# Designing a minibinder against a hydrogenase maturation protease

The target is a hydrogenase maturation protease from Campylobacterales.

Target sequence: MNKKQLAILSIGNILNKDEGIALYAGKYLESNYSLQPNVDIIYGGVEGMSLLNIFMEYEEVIVLDVVGMEETPGSMYQFPMSTFRGFSTDEDNDEMGVLGCLNLIEGKGNTLPKVSLLAIIPDTIEPKIGLSISILKPFEAYILMIVKTLEDKGISCEEKAEKQTLARVIESFSS

Starting binder: MLRREDRPDYITTETLVEVEDGDHRERLLRVRRGGRVLFLLIAETRLGDEWPGAIPLLDEEAAAEAERLLAARRAEQ

Backbone model:
Amino acid sequence: MNKKQLAILSIGNILNKDEGIALYAGKYLESNYSLQPNVDIIYGGVEGMSLLNIFMEYEEVIVLDVVGMEETPGSMYQFPMSTFRGFSTDEDNDEMGVLGCLNLIEGKGNTLPKVSLLAIIPDTIEPKIGLSISILKPFEAYILMIVKTLEDKGISCEEKAEKQTLARVIESFSS
Amino acid sequence: MLRREDRPDYITTETLVEVEDGDHRERLLRVRRGGRVLFLLIAETRLGDEWPGAIPLLDEEAAAEAERLLAARRAEQ
């Protein structure tokens, strides 16, 4: 029984402006980079059994998400998820999101996958498609951080000759 | 729609110590989420006017170093 090595899990909500950053980042990476060996990119909305299956199927999961944090919008952080498991609440366990699923797996005595969070701080969250102007420059740096993280793990990340713009990526979620 | 700071998973921070040298800085943060607290030592590199590329020097063993840095800060006041 062979586990898969690595997945990227992009989380967010494109209907709430900057809450879509990580979803767009996953799609931008998929559209513009060739990853060797291949890395599965899984998009949003996964809870409960589906999320448990992901954490049981992969040796390592890189989570891309926005984090509401009292720091400058566009700032980026790379955390081991063990940091946020120290912040777990009863609501996290009840929701069966990332933290709840990891706590459940550990509580059953199963081996946890290695999970890290590549976080970016949103500027504006409101019901609107697109990203704040203030996030456009940090978005490029966010992609580079993801690429660097993959390269440090032995994944070759080659830019494709014909690249899609961020604007086209954003549009691809709406059409 | 909830404001960013009103969300239940919102994380508040307080910079306890900051040392800046050119385009680099280190900060010791007190970080709160849902009534829980931890201390983070982070290293950041400036890009233009912003600090977008933080590389966390993150571990839970930083509490003793946080207390030492806090004591040094209070002695300066």

All structures here, and all verdicts on binding, are computed rather than measured.

## Design 1

Problem: What happens if the binder's loops take Met1 to Val and Tyr10 to Ala, and strand 3 takes Leu38 to Trp?

Solution: Predicted binding is reduced, and the start remains the working design. Tyr10 originally lies against target Gly68, Met69 and Glu70, so removing its ring may cost packing. The variant cannot be placed reliably, however, and any of the swaps could be responsible.

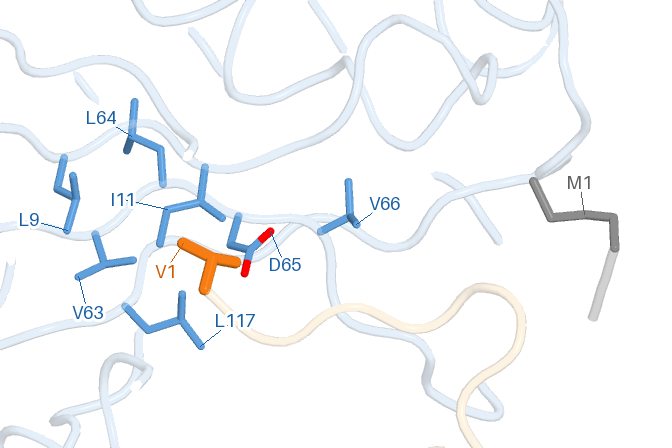
Met1 to Val overlaid on the earlier pose, with the old side chain gray, the new one orange, and target residues including Leu9, Val63 and Leu117 blue. Dashes in these pictures mark polar contacts in a single prediction; only those that persist from model to model count as bonds in the text.

## Design 2

Problem: How does the binder fare with Arg4 to Asp in a loop, plus Arg27 to Phe and Arg33 to Met on strand 2?

Solution: It is expected to be a weaker binder. No dependable complex emerges, but neutral side chains cannot keep the salt bridges from Arg27 to target Glu71 and from Arg33 to target Asp92, which may contribute.

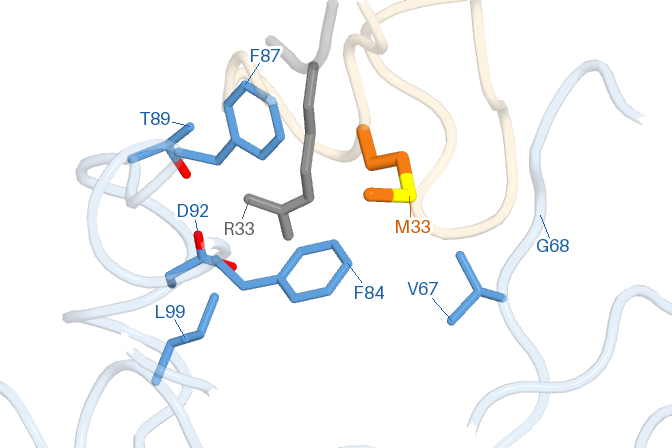
Arg33 to Met overlaid on the earlier pose, with target Phe84, Phe87 and Asp92.

## Design 3

Problem: What follows from Met1 to Glu and Pro52 to Arg in the binder's loops, together with Arg27 to Glu?

Solution: Predicted binding falls, and the binder's placement is uncertain. Glu27 would put a negative charge where arginine pairs with target Glu71, making repulsion plausible, though the swaps cannot be judged separately.

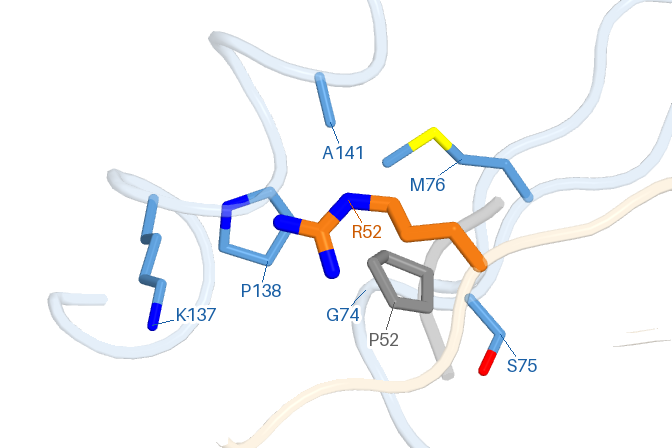
Pro52 to Arg overlaid on the earlier pose, with target Met76, Lys137 and Pro138.

## Design 4

Problem: What does the binder swap Arg33 to Ile do alone?

Solution: It reduces predicted binding. Arg33 rests on target Phe87, hydrogen bonds to its backbone and pairs with target Asp92. Short, branched isoleucine may reach this patch poorly, but there is no trustworthy pose to confirm that.

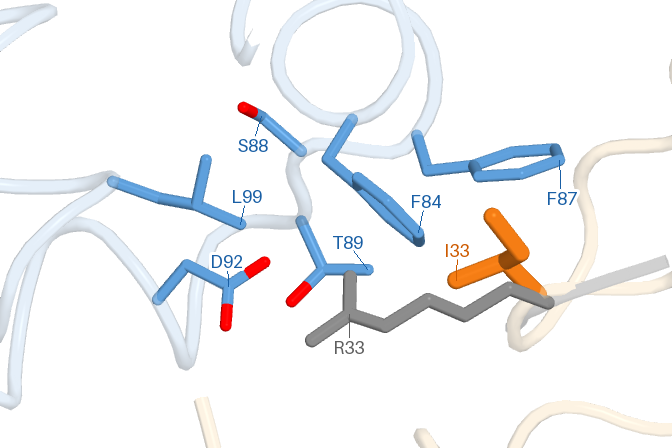
Arg33 to Ile overlaid on the earlier pose, with target Phe87 and Asp92.

## Design 5

Problem: And if Arg33 to Ile comes with Tyr10 to Arg and, on binder strand 4, Ala54 to Pro?

Solution: A weaker binder is expected, with no clear bound arrangement. Ala54 shares a backbone hydrogen bond with target Met76. Proline lacks an amide hydrogen and fits strands poorly, so it may add to the cost of Ile33.

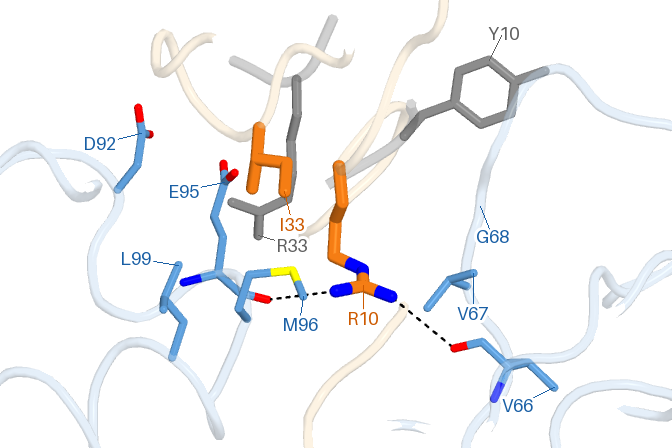
Arg33 to Ile and Tyr10 to Arg, with target Val67, Gly68, Asp92 and Glu95.

## Design 6

Problem: What comes of Leu38 to Arg and Ala54 to Arg, on binder strands 3 and 4?

Solution: Predicted binding is greatly improved, and this becomes the working design. Like leucine, Arg38 leans on target Phe87, but it also hydrogen bonds to the backbone of target Ser82 and Thr83. Arg54 gives up alanine's contacts with target Met76 and Tyr77 and only grazes Gln78.

Elsewhere, binder Arg27 gains a hydrogen bond to target Tyr77 and binder Leu47 settles on target Ala141 and Leu144, while binder Pro52 loses its backbone bond to target Met76. The interface appears to reseat itself, and neither swap can take sole credit.

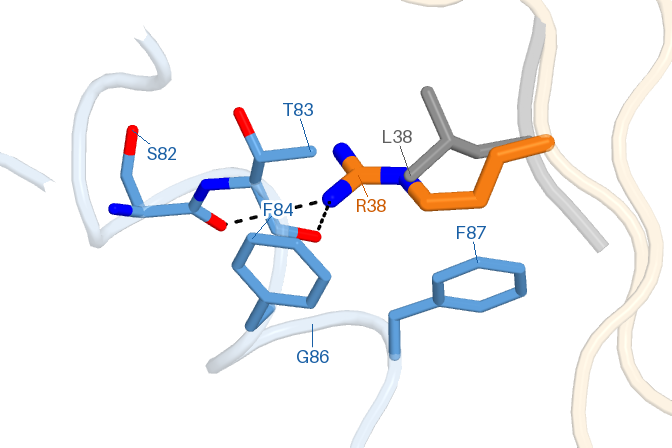
Leu38 to Arg, with target Ser82, Thr83 and Phe87.

## Design 7

Problem: How does Pro56 to Glu, on binder strand 4, compare with the working design?

Solution: It is expected to be a stronger binder and is carried forward. Pro56 has no consistent partner by now, and Glu56 merely brushes target Thr83, so direct contact explains little. Removing proline may let the strand relax: binder Ile55 now meets target Tyr77, and binder Arg38 shifts its hydrogen bonding to the backbone of target Gly86.

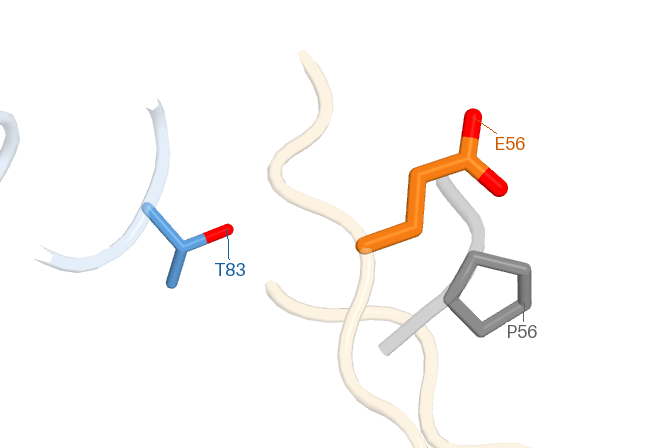
Pro56 to Glu, with target Thr83.

## Design 8

Problem: What is the effect of Thr13 to Glu on binder strand 1?

Solution: Predicted binding drops sharply. Threonine's hydroxyl hydrogen bonds to target Glu71 and to the backbone of target Glu70. Glu13 keeps its own backbone bond to Glu70, but loses the hydroxyl's bonds and brings a negative charge beside Glu71. Both changes probably hurt on this acidic loop.

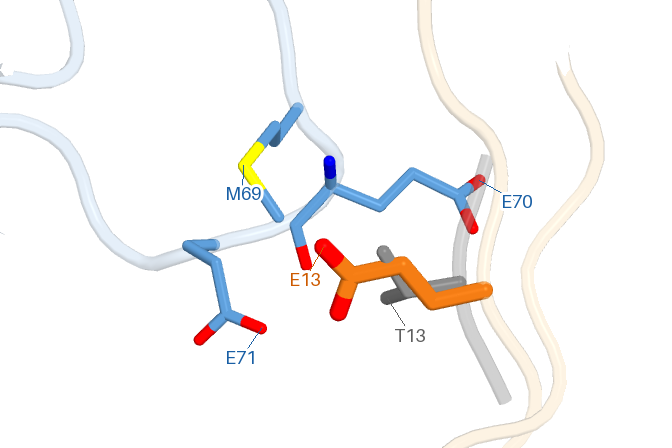
Thr13 to Glu, with target Met69, Glu70 and Glu71.

## Design 9

Problem: What about Ile11 to Tyr on binder strand 1 with Leu29 to Arg on strand 2?

Solution: The pair is expected to bind more weakly. Arg29 forms a salt bridge with target Glu71, which leucine hardly reaches. Tyr11 extends to target Phe87 but loses isoleucine's backbone bonds to target Gly68 and Glu70. The lost backbone pairing may outweigh the new contacts.

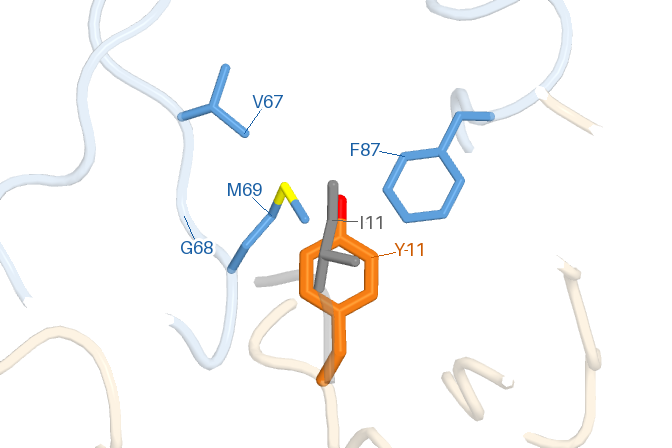
Ile11 to Tyr, with target Gly68, Met69 and Phe87.

## Design 10

Problem: How does the working design respond to Arg33 to Met alone?

Solution: Predicted binding is essentially unchanged, and arginine stays. Met33 still lies on target Phe87, without the hydrogen bond to its backbone or the salt bridge to target Asp92. Binder Arg36 picks up a bond to that backbone, which may compensate.

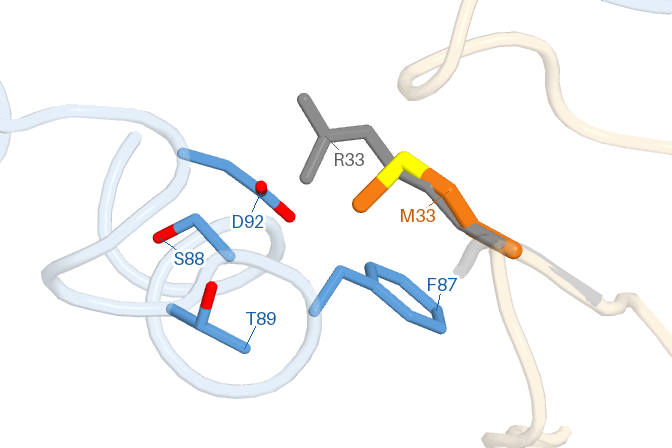
Arg33 to Met, with target Phe87 and Asp92.

## Design 11

Problem: What does Gly53 to Ala do on binder strand 4?

Solution: A much weaker binder is expected. Ala53 preserves glycine's backbone bonds to target Met76 and Gln78 and adds contact with target Tyr77. Meanwhile binder Arg27 loses its hydrogen bond to that tyrosine, and binder Leu40 leaves target Phe87. The methyl group may crowd a tight junction, although the contacts do not fully explain so large a loss.

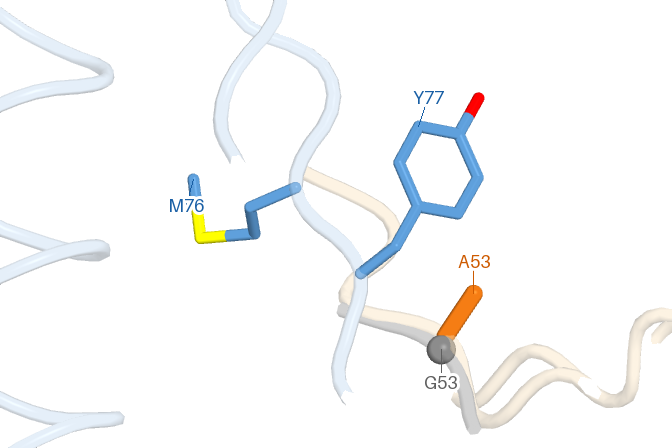
Gly53 to Ala, with target Met76 and Tyr77.

## Design 12

Problem: Suppose the binder takes Arg4 to Lys in a loop, with Ile55 to Val and Leu57 to Gln on strand 4. What results?

Solution: Predicted binding is improved, and all three swaps enter the working design. Lys4 keeps arginine's bond to the backbone of target Pro122. Val55 retains the backbone pairing with target Gln78 and the packing on Tyr77 and Phe79, and now nestles against Gln78 too. Gln57 largely withdraws from target Thr83, which leucine contacts, and binder Ile11 gains target Phe84. The strand may fit more snugly, but no swap is tested alone.

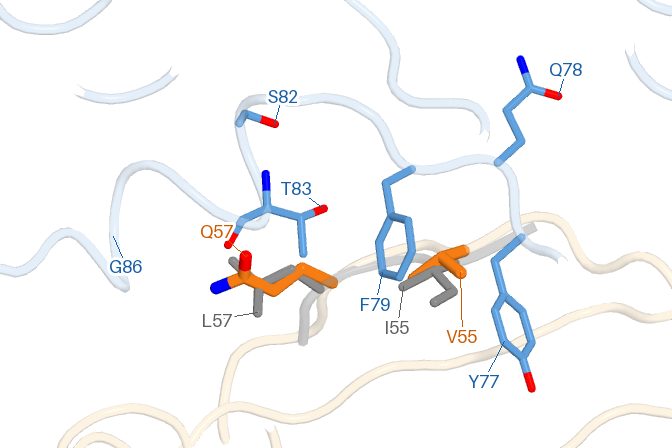
Ile55 to Val and Leu57 to Gln, with target Tyr77, Gln78, Phe79 and Thr83.

## Design 13

Problem: Where does Glu50 to Val, in a binder loop, lead?

Solution: Predicted binding stays about level, so Glu50 remains. Valine keeps the contacts with target Met76 and Pro138 but not Ala141, and binder Asp49 loses its salt bridge to target Lys137. Position 50 seems to supply packing more than charge.

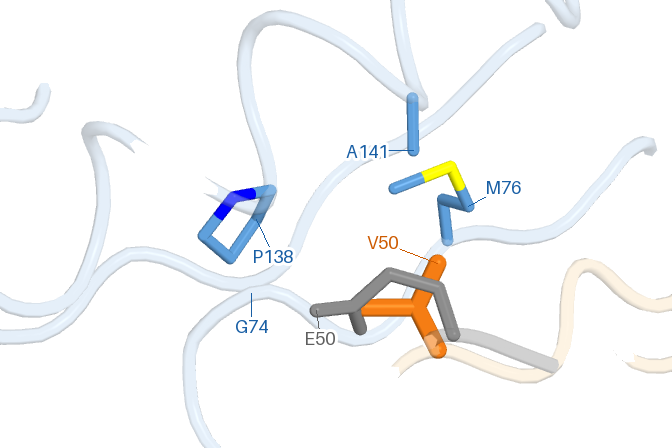
Glu50 to Val, with target Met76, Pro138 and Ala141.

## Design 14

Problem: What happens when Arg36 to Glu reverses a charge on binder strand 3?

Solution: Binding is expected to be much the same, and the swap is not kept. Glu36 loses arginine's hydrogen bond to the backbone of target Gly86 but still rests on target Phe87, suggesting that this bond is dispensable.

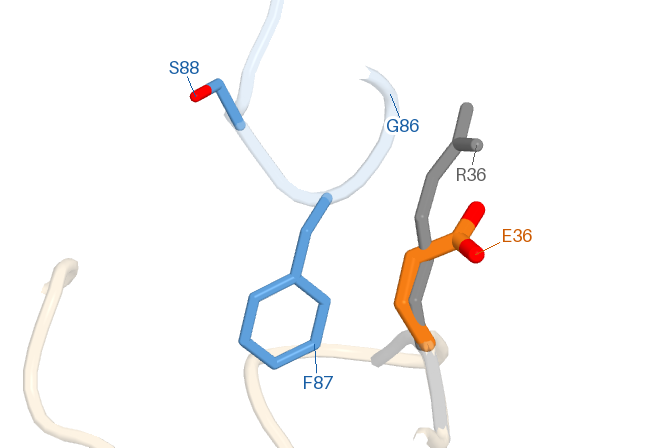
Arg36 to Glu, with target Gly86, Phe87 and Ser88.

## Design 15

Problem: How do Ile11 to Met, Leu29 to Phe and Ile42 to Arg, on binder strands 1, 2 and 3, fare together?

Solution: Predicted binding is greatly reduced. Each new side chain nevertheless adds contact: Met11 reaches target Phe87, Phe29 lies on target Glu71, and Arg42 pairs with Glu71 and hydrogen bonds to target Tyr77. However, binder Tyr10 loses its bond to the backbone of target Glu70, and binder Lys4 moves from target Pro122 to Glu71. Crowding around the acidic loop is a possible cause, with no single swap identifiable as the culprit.

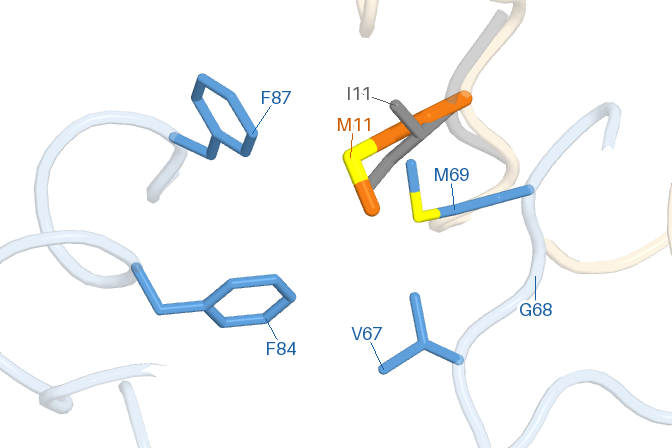
Ile11 to Met, with target Gly68, Met69, Phe84 and Phe87.

## Design 16

Problem: What if the binder combines Thr13 to Lys, Arg27 to Glu and Arg33 to Met?

Solution: It is expected to be a weaker binder. Lys13 trades threonine's side-chain hydrogen bonds for a salt bridge with target Glu71. Glu27 loses arginine's links to target Glu71 and Tyr77 and sets like charges side by side. Met33 lies on target Thr83, Phe84 and Phe87, and its neutral result in design 10 points suspicion toward the other swaps.

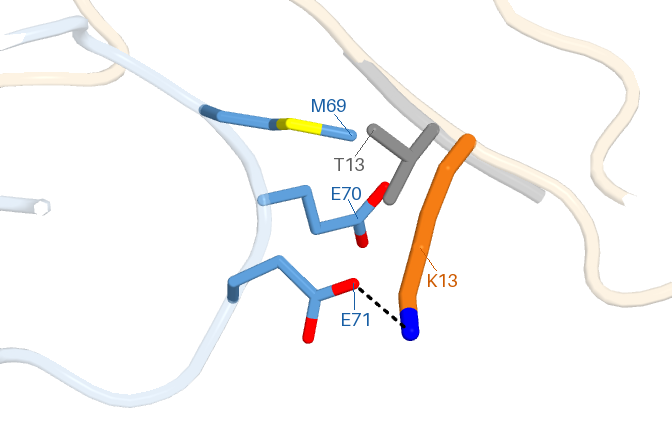
Thr13 to Lys, with target Met69, Glu70 and Glu71.

## Design 17

Problem: What does the binder swap Arg33 to Trp bring?

Solution: Predicted binding is about unchanged, and the working design stands. Trp33 stays against target Phe87 while arginine's polar bonds disappear, and binder Ile11 loses touch with target Phe84. As with methionine, packing appears sufficient. Isoleucine's poorer result may reflect its shape or the different starting interface.

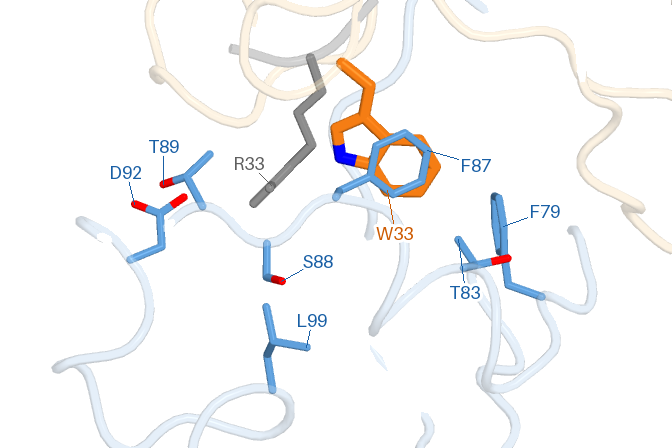
Arg33 to Trp, with target Phe79, Phe87 and Asp92.

## What this target wants

The best overall is design 12, expected to be a far stronger binder than the start. It carries Arg4 to Lys, Leu38 to Arg, Ala54 to Arg, Ile55 to Val, Pro56 to Glu and Leu57 to Gln, and its interface is modelled with confidence.

Final binder: MLRKEDRPDYITTETLVEVEDGDHRERLLRVRRGGRVRFLLIAETRLGDEWPGRVEQLDEEAAAEAERLLAARRAEQ

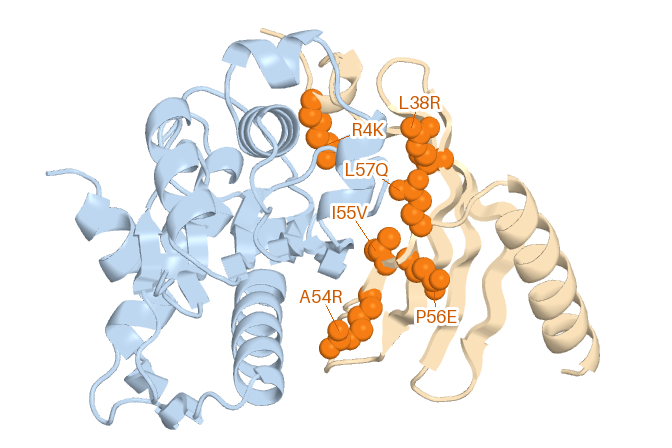
The final complex, with the target pale blue, the binder pale orange and side chains that differ from the start as orange spheres.

The predictions favor a binder strand that pairs its backbone with target Met76 and Gln78, with glycine at 53, a compact hydrophobic residue at 55 and glutamate over proline at 56. They also favor arginines at binder positions 38 and 54, tested together. In the final model, Arg38 engages target Gly86 and Phe87, and Arg54 engages target Gln78 and Asp152.

Along the target's loop from Gly68 to Glu71, the favored binder residues are aromatic Tyr10, Ile11 with its backbone pairing, small polar Thr13 and positive Arg27. Around target Phe87, packing seems to matter more than charge: the improved binders accept Arg, Met or Trp at 33 and Arg or Glu at 36.

The predictions argue against acidic side chains near target Glu71, against even a methyl group at binder position 53 and, less certainly, against several larger side chains around the acidic loop, even when they add contacts.